Interviewer: The target is a CoA-binding protein from Pseudomonadota, with this sequence: MDKQTEIIYSLPSDAELIALFTRVKSIAVIGLSPKADRPSHRVAKHMQEFGFDIIPVRPAVKEVLGVKAYTSLLEIPFEVDLVNVFRAPKFIAGVTEQCIDKKVSALWLQEGVIDIESANQACKENIFTVMDKCIYKEYVRLMK

The starting minibinder is: SLKAKIRAIIEKILEYLYKQESFYDDIAFGTKQRIAEGASDEDRAILAIAEEYVDYYYQQQVYYARLLRKVEAL

Co-folded model of the target and the binder:
């Protein structure tokens, strides 16, 4: 019998995060800035240097970090392993719906990006969810 | 062609929207650095306004980029 705890977001354990980083190869980065000194750019560049395939999601920009940028998550014509989000909390419900539609397995909301309702919804749809953490800092802490 | 003219107009709109977002993004980024060094109430207000405009122009880019794809599909 399923219990109510499956519908409430909680921060994954270190073991679960290590397993995530071990299995992920591609990362779609929503809100990835083309400006090199912005946090989203620096974080994505670091993850690219660690060997992840970065897929920029940024409207009106053709290329970021040497790779084709897509206007939206749903326009990416292949599966992505993780969606990393650098957008204000008010936009996260829409991003979460796109993750559900694309059947994405993992959603990572960056530092300061907090939307409890969307995190709960993602968990209900069996999307591995991390909220309010920097993916670069967690990777370095756990994998280096 | 009409399709080509419409495409060109949308592309000019996207360039304008990106430039506007970029302008307010620079203000927000610089203001965040000042707040880290010692915030004033004025800096917090400037940041809130700049971020509102960044979000607005980003969403406008999403809208017109989607419109461009619809035109290209014709």
């Amino acid at each position: 019998m399923d219990k109510q705890t499956e519908i409430i977001y909680s921060l994954p354990s270190d073991a679960e995060l290590i397993a995530l980083f071990t299995r992920v190869k591609s990362i779609a980065v929503i809100g990835l800035s083309p400006k090199a000194d912005r946090p989203s750019h620096r974080v994505a560049k670091h993850m690219q240097e660690f060997g992840f395939d970065i897929i920029p999601v940024r409207p009106a920009v053709k290329e970021v970090l040497g790779v084709k940028a897509y206007t939206s998550l749903l326009e990416i014509p292949f599966e992505v392993d993780l969606v990393n989000v650098f957008r204000a909390p008010k936009f996260i419900a829409g991003v979460t719906e796109q993750c559900i539609d694309k059947k994405v397995s993992a959603l990572w909301l960056q530092e300061g990006v907090i939307d409890i309702e969307s995190a709960n919804q993602a968990c209900k749809e069996n999307i591995f969810t991390v909220m309010d953490k920097c993916i670069y800092k967690e990777y370095v802490r756990l994998m280096k | 062609s009409l399709k080509a003219k419409i495409r060109a107009i949308i592309e000019k709109i996207l360039e304008y929207l990106y430039k506007q977002e970029s302008f307010y993004d620079d203000i927000a980024f610089g203001t965040k650095q000042r707040i880290a060094e010692g915030a004033s109430d004025e800096d917090r207000a400037i940041l809130a306004i700049a971020e509102e405009y960044v979000d607005y122009y980003y969403q406008q880019q999403v809208y017109y980029a989607r419109l461009l794809r619809k035109v290209e599909a014709l």

All structures and binding changes here are computed predictions, not measurements.

The first trial is F29->E. Binder F29 rests against target D37 and R38. What happens?

Designer: The edit is predicted to impair binding. Glutamate stays against R38 but loses D37, whose negative charge probably repels it.

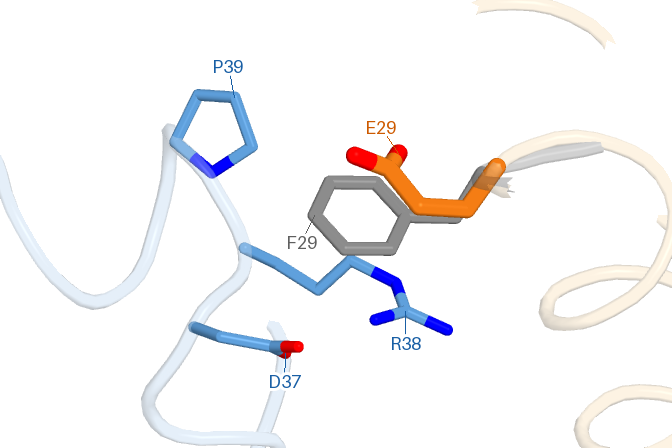
F29->E, with the old side chain in gray, the new one in orange, and target D37, R38 and P39 in blue. Each close-up shows one of several predicted models, with close polar atoms joined by dashes; only those that persist from model to model count as bonds in the text.

Interviewer: What about F29->I, putting another hydrophobic residue beside that pair?

Designer: Predicted binding is greatly reduced. The binder has no reliable placement, so there are no new contacts to interpret. A flat ring may suit this loop better than a branched side chain.

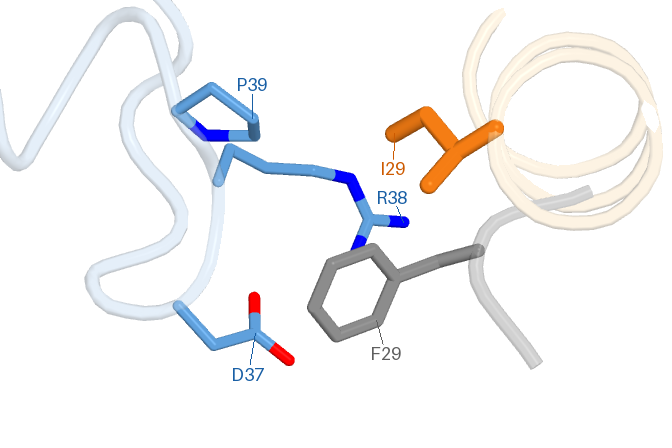
F29->I beside target D37, R38 and P39.

Interviewer: Next, F29->K comes with Y58->F. Binder F29 meets the same pair, while binder Y58, on helix 2, lies against target G31, R58, P59 and R87.

Designer: Together they are predicted to be very damaging, again with no dependable bound arrangement. Lysine may repel target R38, or the tyrosine hydroxyl may matter, but the effects cannot be separated.

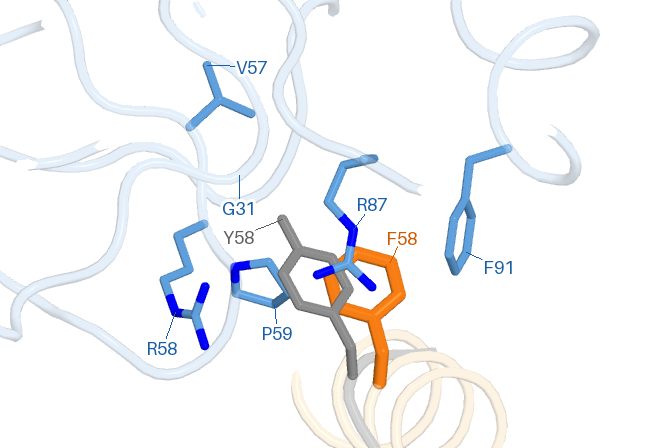
Y58->F among target G31, V57, R58, P59, R87 and F91.

Interviewer: Binder V62, also on helix 2, touches target P59. How does V62->L fare?

Designer: It is predicted to improve binding, and L62 enters the working design. Leucine touches the same proline, and its longer nonpolar side chain plausibly fits more snugly against the ring.

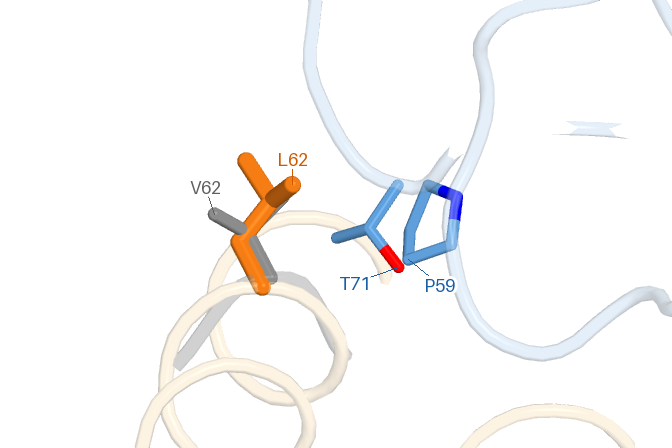
V62->L near target P59 and T71.

Interviewer: Binder Q59 hydrogen bonds to target R87 and leans on F91. What does Q59->E do?

Designer: Predicted binding is improved, so E59 is carried forward. The hydrogen bond becomes a salt bridge to R87, and the F91 contact remains. Glutamate has nearly the shape of glutamine, so the added charge is the likely benefit.

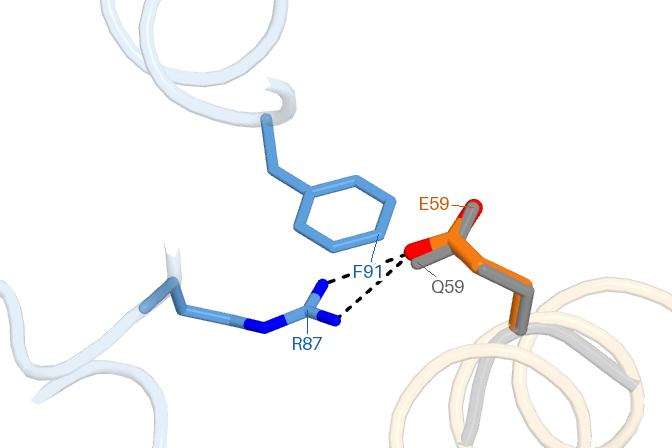
Q59->E with target R87 and F91.

Interviewer: Now take E21->I with D55->E. Binder E21, on helix 1, forms a salt bridge with target R58. Binder D55, on helix 2, forms one with target K90 and touches F91.

Designer: The pair is predicted to impair binding severely. I21 only grazes R58, while E55 pairs with target R87 and contacts A88 and F91. Binder Y58 also loses target G31. Taking away the acidic partner of R58 may be costly, though this trial alone cannot assign the blame.

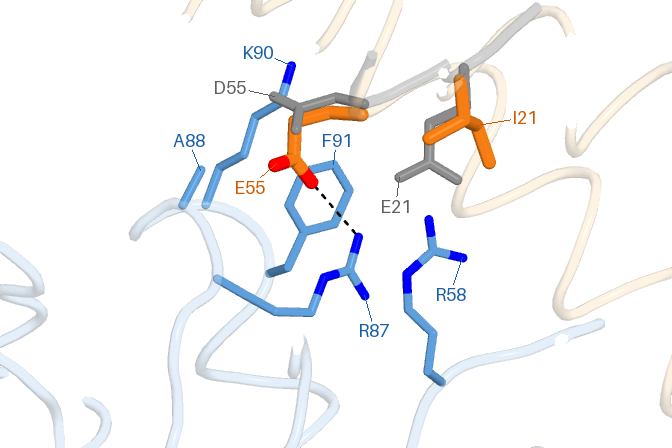
D55->E and E21->I with target R58, R87, A88, K90 and F91.

Interviewer: Suppose D55->E comes with R69->K instead. Binder D55 again starts at target K90 and F91, and binder R69 pairs with target E75.

Designer: Predicted binding is essentially unchanged, and neither edit is kept. E55 again reaches R87, A88 and F91, while lysine preserves the salt bridge to E75. That points to E21->I as the likelier problem in the previous trial, although it is not tested alone.

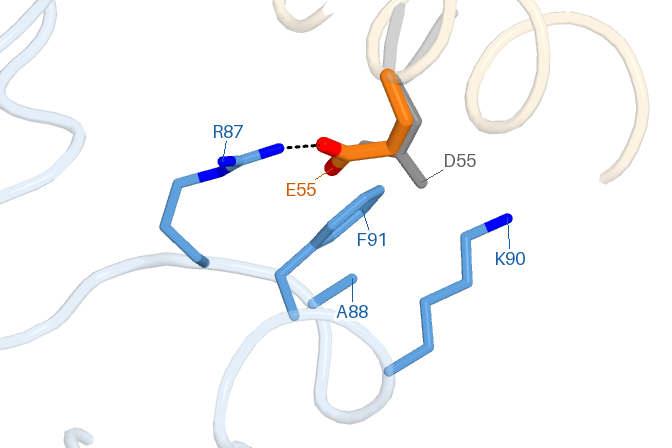
D55->E beside target R87, A88, K90 and F91.

Interviewer: And D55->N with L74->A? The first neutralizes the side chain at target K90 and F91. Binder L74, at the chain's end, has no lasting target contact.

Designer: They are predicted to be tolerated, and the working design stays as it is. N55 keeps F91 but loses K90, and A74 remains off the interface. The K90 salt bridge seems to contribute little, perhaps because water competes for it.

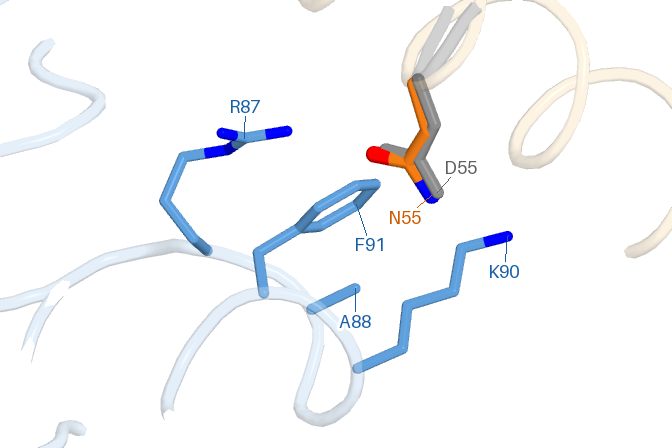
D55->N beside target R87, A88, K90 and F91.

Interviewer: Binder A39 sits in a loop and does not engage the target. What comes of A39->P?

Designer: Predicted binding is about the same, so alanine stays. Proline finds no steady contact either, and any stiffening of the loop apparently matters little to the interface.

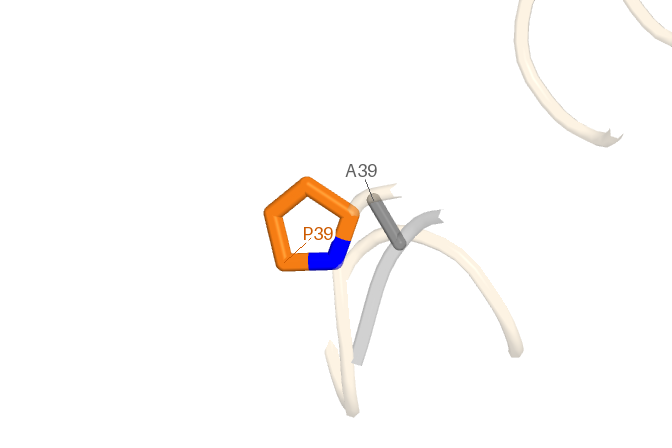
A39->P, with no target residue near enough to draw.

Interviewer: Consider Y58->D with E59->L. Binder Y58 nestles among target G31, R58, P59 and R87, and binder E59 pairs with target R87 while touching F91.

Designer: This combination is predicted to be highly damaging. D58 takes up a salt bridge with R87 and touches F91, but the contacts with G31, R58 and P59 disappear. L59 retains only F91. A small acid probably cannot replace the ring's broad surface, though losing the E59 charge may contribute too.

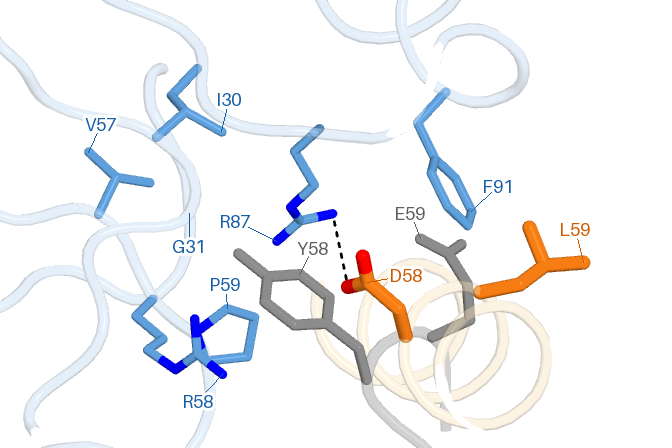
Y58->D and E59->L among target I30, G31, V57, R58, P59, R87 and F91.

Interviewer: What about F29->E together with L62->E? Binder F29 covers target D37 and R38, and binder L62 rests on target P59.

Designer: Predicted binding is sharply reduced. E29 holds only R38. E62 still touches P59 and forms a salt bridge with target R87, but binder E59 loses its own bridge to that arginine. F29->E is already unfavorable alone, and competition between the acids at 59 and 62 may add to the cost.

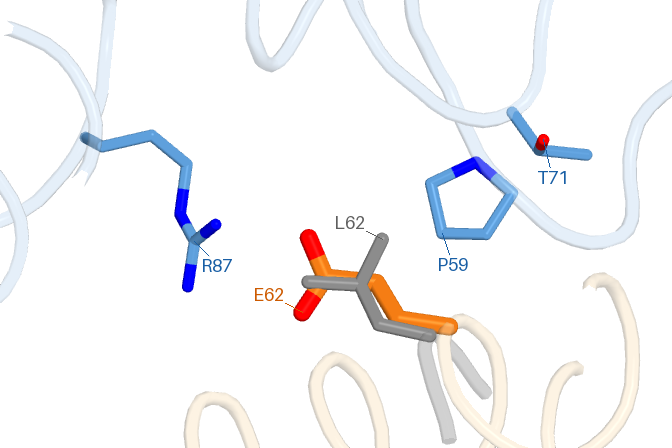
L62->E near target P59, T71 and R87.

Interviewer: On helix 1, L14->I comes with S22->Q. Binder L14 touches target A60, and binder S22 hydrogen bonds to target K35, including through backbone.

Designer: The pair is predicted to be advantageous, and both join the working design. I14 still touches A60, and Q22 hydrogen bonds to K35 without the backbone interaction. Elsewhere, binder Y18 gains target A60, and binder D55 switches its salt bridge from target K90 to R87. Binder D25 loses its bridge to K35, and binder A65 leaves target T71. The binder may settle into a better overall fit, but the contacts give no clear explanation, and neither edit can take the credit alone.

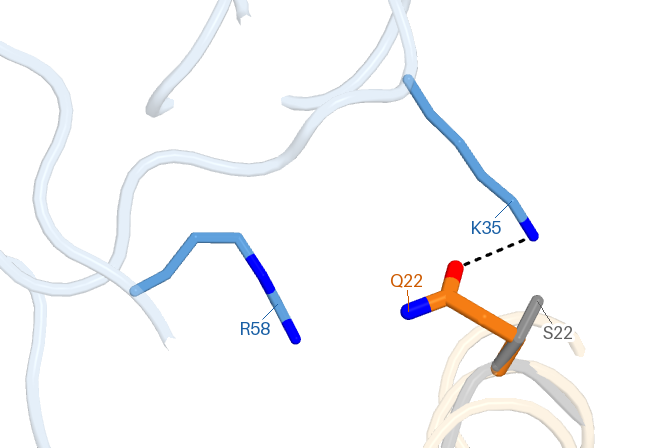
S22->Q with target K35 and R58.

Interviewer: Binder D25 now forms a salt bridge with target R38. What does reversing its charge with D25->R do?

Designer: It is predicted to impair binding. The bridge is gone, and R25 lies near the positive charge of target R58. Binder Q22 loses its hydrogen bond to target K35, binder F29 loses target D37, and binder D55 moves back from target R87 to K90. Repulsion from this basic patch likely unsettles the helix.

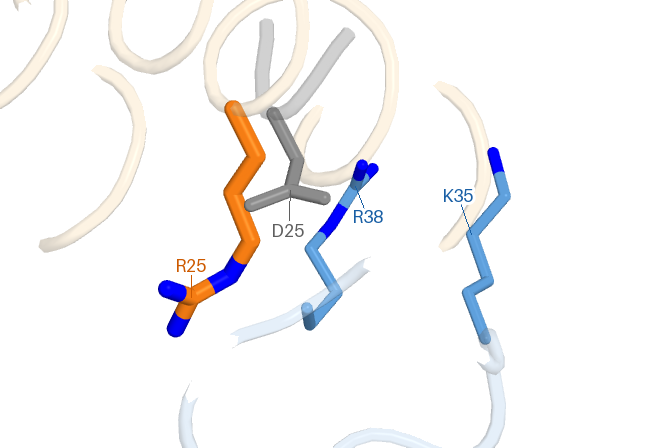
D25->R beside target K35 and R38.

Interviewer: Binder I14 sits against target A60. How about I14->F?

Designer: Predicted binding is reduced, so isoleucine stays. Phenylalanine touches the same alanine, which leaves the loss unexplained by contacts. The ring may simply be too bulky there.

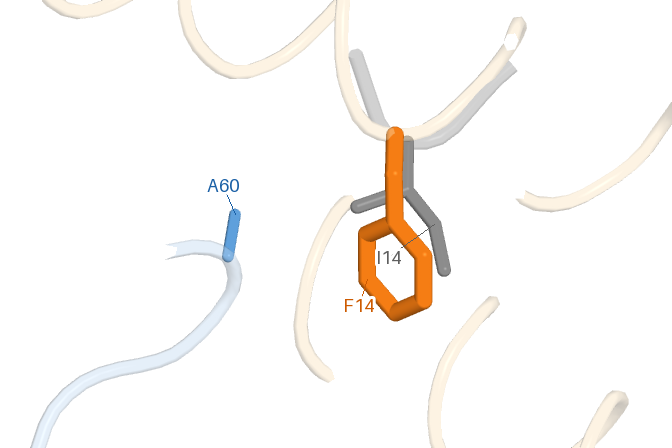
I14->F next to target A60.

Interviewer: In the current working design, binder L62 touches both target P59 and T71. What happens with L62->E alone?

Designer: The edit is predicted to be damaging. Glutamate gives up both contacts for a salt bridge with target R87, while binder D55 and E59 lose theirs. Binder A65 regains target T71, but binder Y18 loses target R58. The new acid seems to displace existing partners of R87 while sacrificing nonpolar packing.

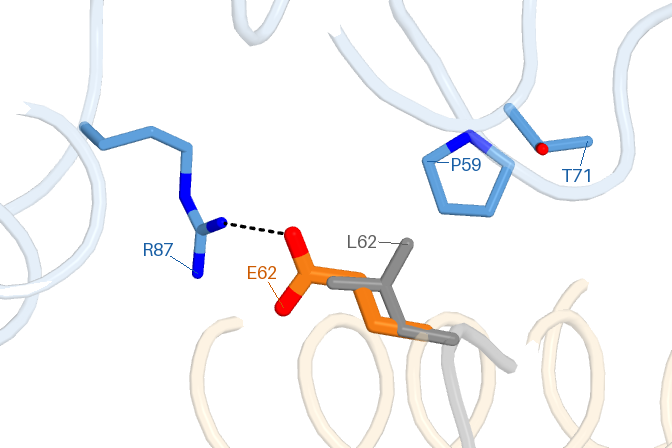
L62->E with target P59, T71 and R87.

Interviewer: Binder E52, on helix 2, makes no persistent contact with the target. What about E52->I?

Designer: It is predicted to be tolerated, with no gain, and is not adopted. Isoleucine does not engage the target either, which is presumably why losing the charge makes so little difference.

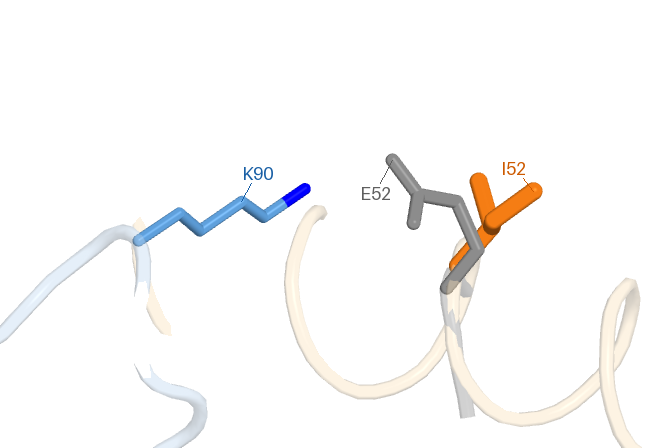
E52->I with target K90.

Interviewer: Now D55->N comes with Q61->I. Binder D55 pairs with target R87 and touches F91. Binder Q61 hydrogen bonds to target R58 and lies against P59 and A60.

Designer: Together they are predicted to impair binding. N55 keeps F91, and I61 keeps P59 and A60, but both polar interactions are lost. The earlier tolerance of D55->N makes the Q61 hydrogen bond the main suspect. However, D55 had a different salt bridge partner then, so either edit could contribute.

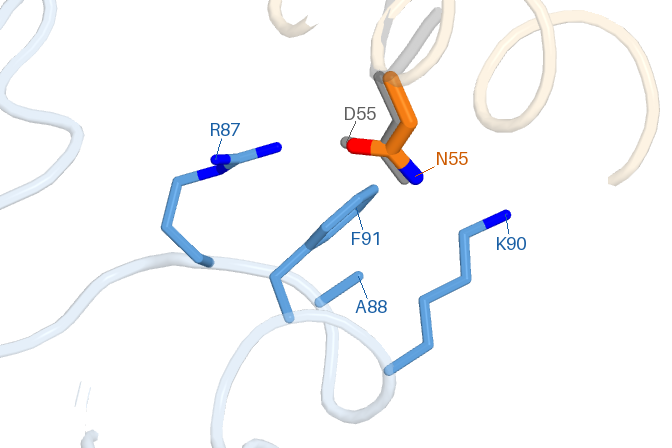
D55->N near target R87, A88, K90 and F91.

Interviewer: Binder D26 forms salt bridges with target K35 and R38. What does lengthening it with D26->E do?

Designer: Predicted binding holds about level, and D26 remains. Glutamate keeps both bridges, and binder D25 regains its bridge to K35 without evident benefit. Either acid appears able to reach these flexible basic side chains.

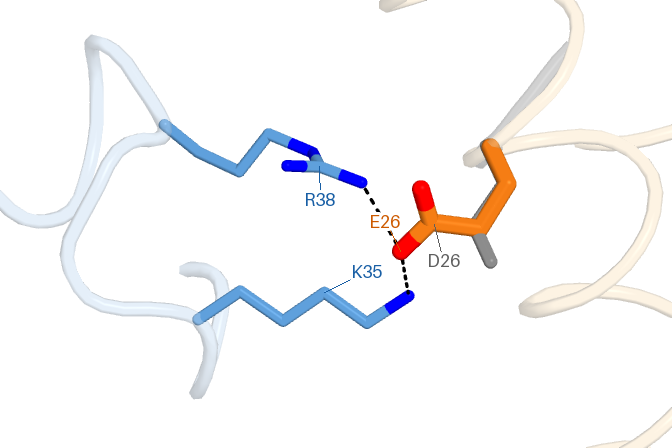
D26->E beside target K35 and R38.

Interviewer: And L62->F, replacing the binder leucine that lies on target P59 and T71?

Designer: That is predicted to be damaging, so leucine stays. The ring touches target T71 and S72 but leaves P59. Taken with valine and glutamate, this suggests that the position needs a nonpolar side chain of the right size to fit against the proline.

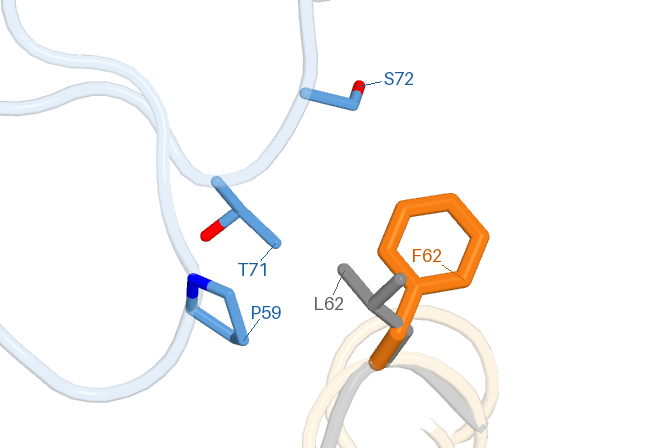
L62->F near target P59, T71 and S72.

Interviewer: Which design comes out best overall?

Designer: The one carrying V62->L, Q59->E, L14->I and S22->Q. Its predicted binding is greatly improved over the start, and its interface is modelled with confidence.

Its sequence is: SLKAKIRAIIEKIIEYLYKQEQFYDDIAFGTKQRIAEGASDEDRAILAIAEEYVDYYYEQQLYYARLLRKVEAL

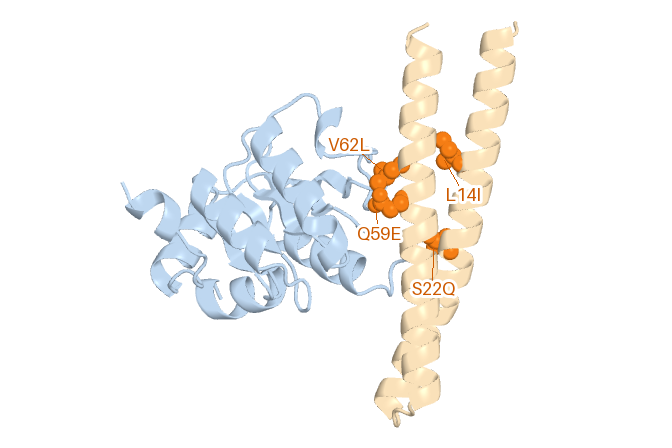
The whole final complex, with the target in pale blue, the binder in pale orange, and side chains that differ from the start as orange spheres.

Interviewer: So what does this target want from a binder?

Designer: The predictions favor acids facing its basic loops. Binder E21 pairs with target R58, binder D25 with target R38, an acid at binder position 26 with target K35 and R38, and binder E59 with target R87. Position 55 looks more forgiving, and either arginine or lysine at binder position 69 appears to serve target E75.

Among those charges, they favor well-fitted packing. That means binder F29 over target D37 and R38, binder Y58 among target G31, R58, P59 and R87, and leucine at binder position 62 against target P59 and T71. Target A60 is met by an aliphatic residue at binder position 14 and by binder Y18, which is never varied. Binder Q22 and Q61 supply hydrogen bonds to target K35 and R58, respectively. The evidence for binder positions 21, 22, 55, 58, 61 and 69 comes only from paired edits, so it is less certain.

The predictions argue against replacing the binder's rings at 29 and 58, placing a positive charge at 25, putting phenylalanine at 14 or 62, and adding an acid at 62, where it seems to compete for a target arginine that already has partners.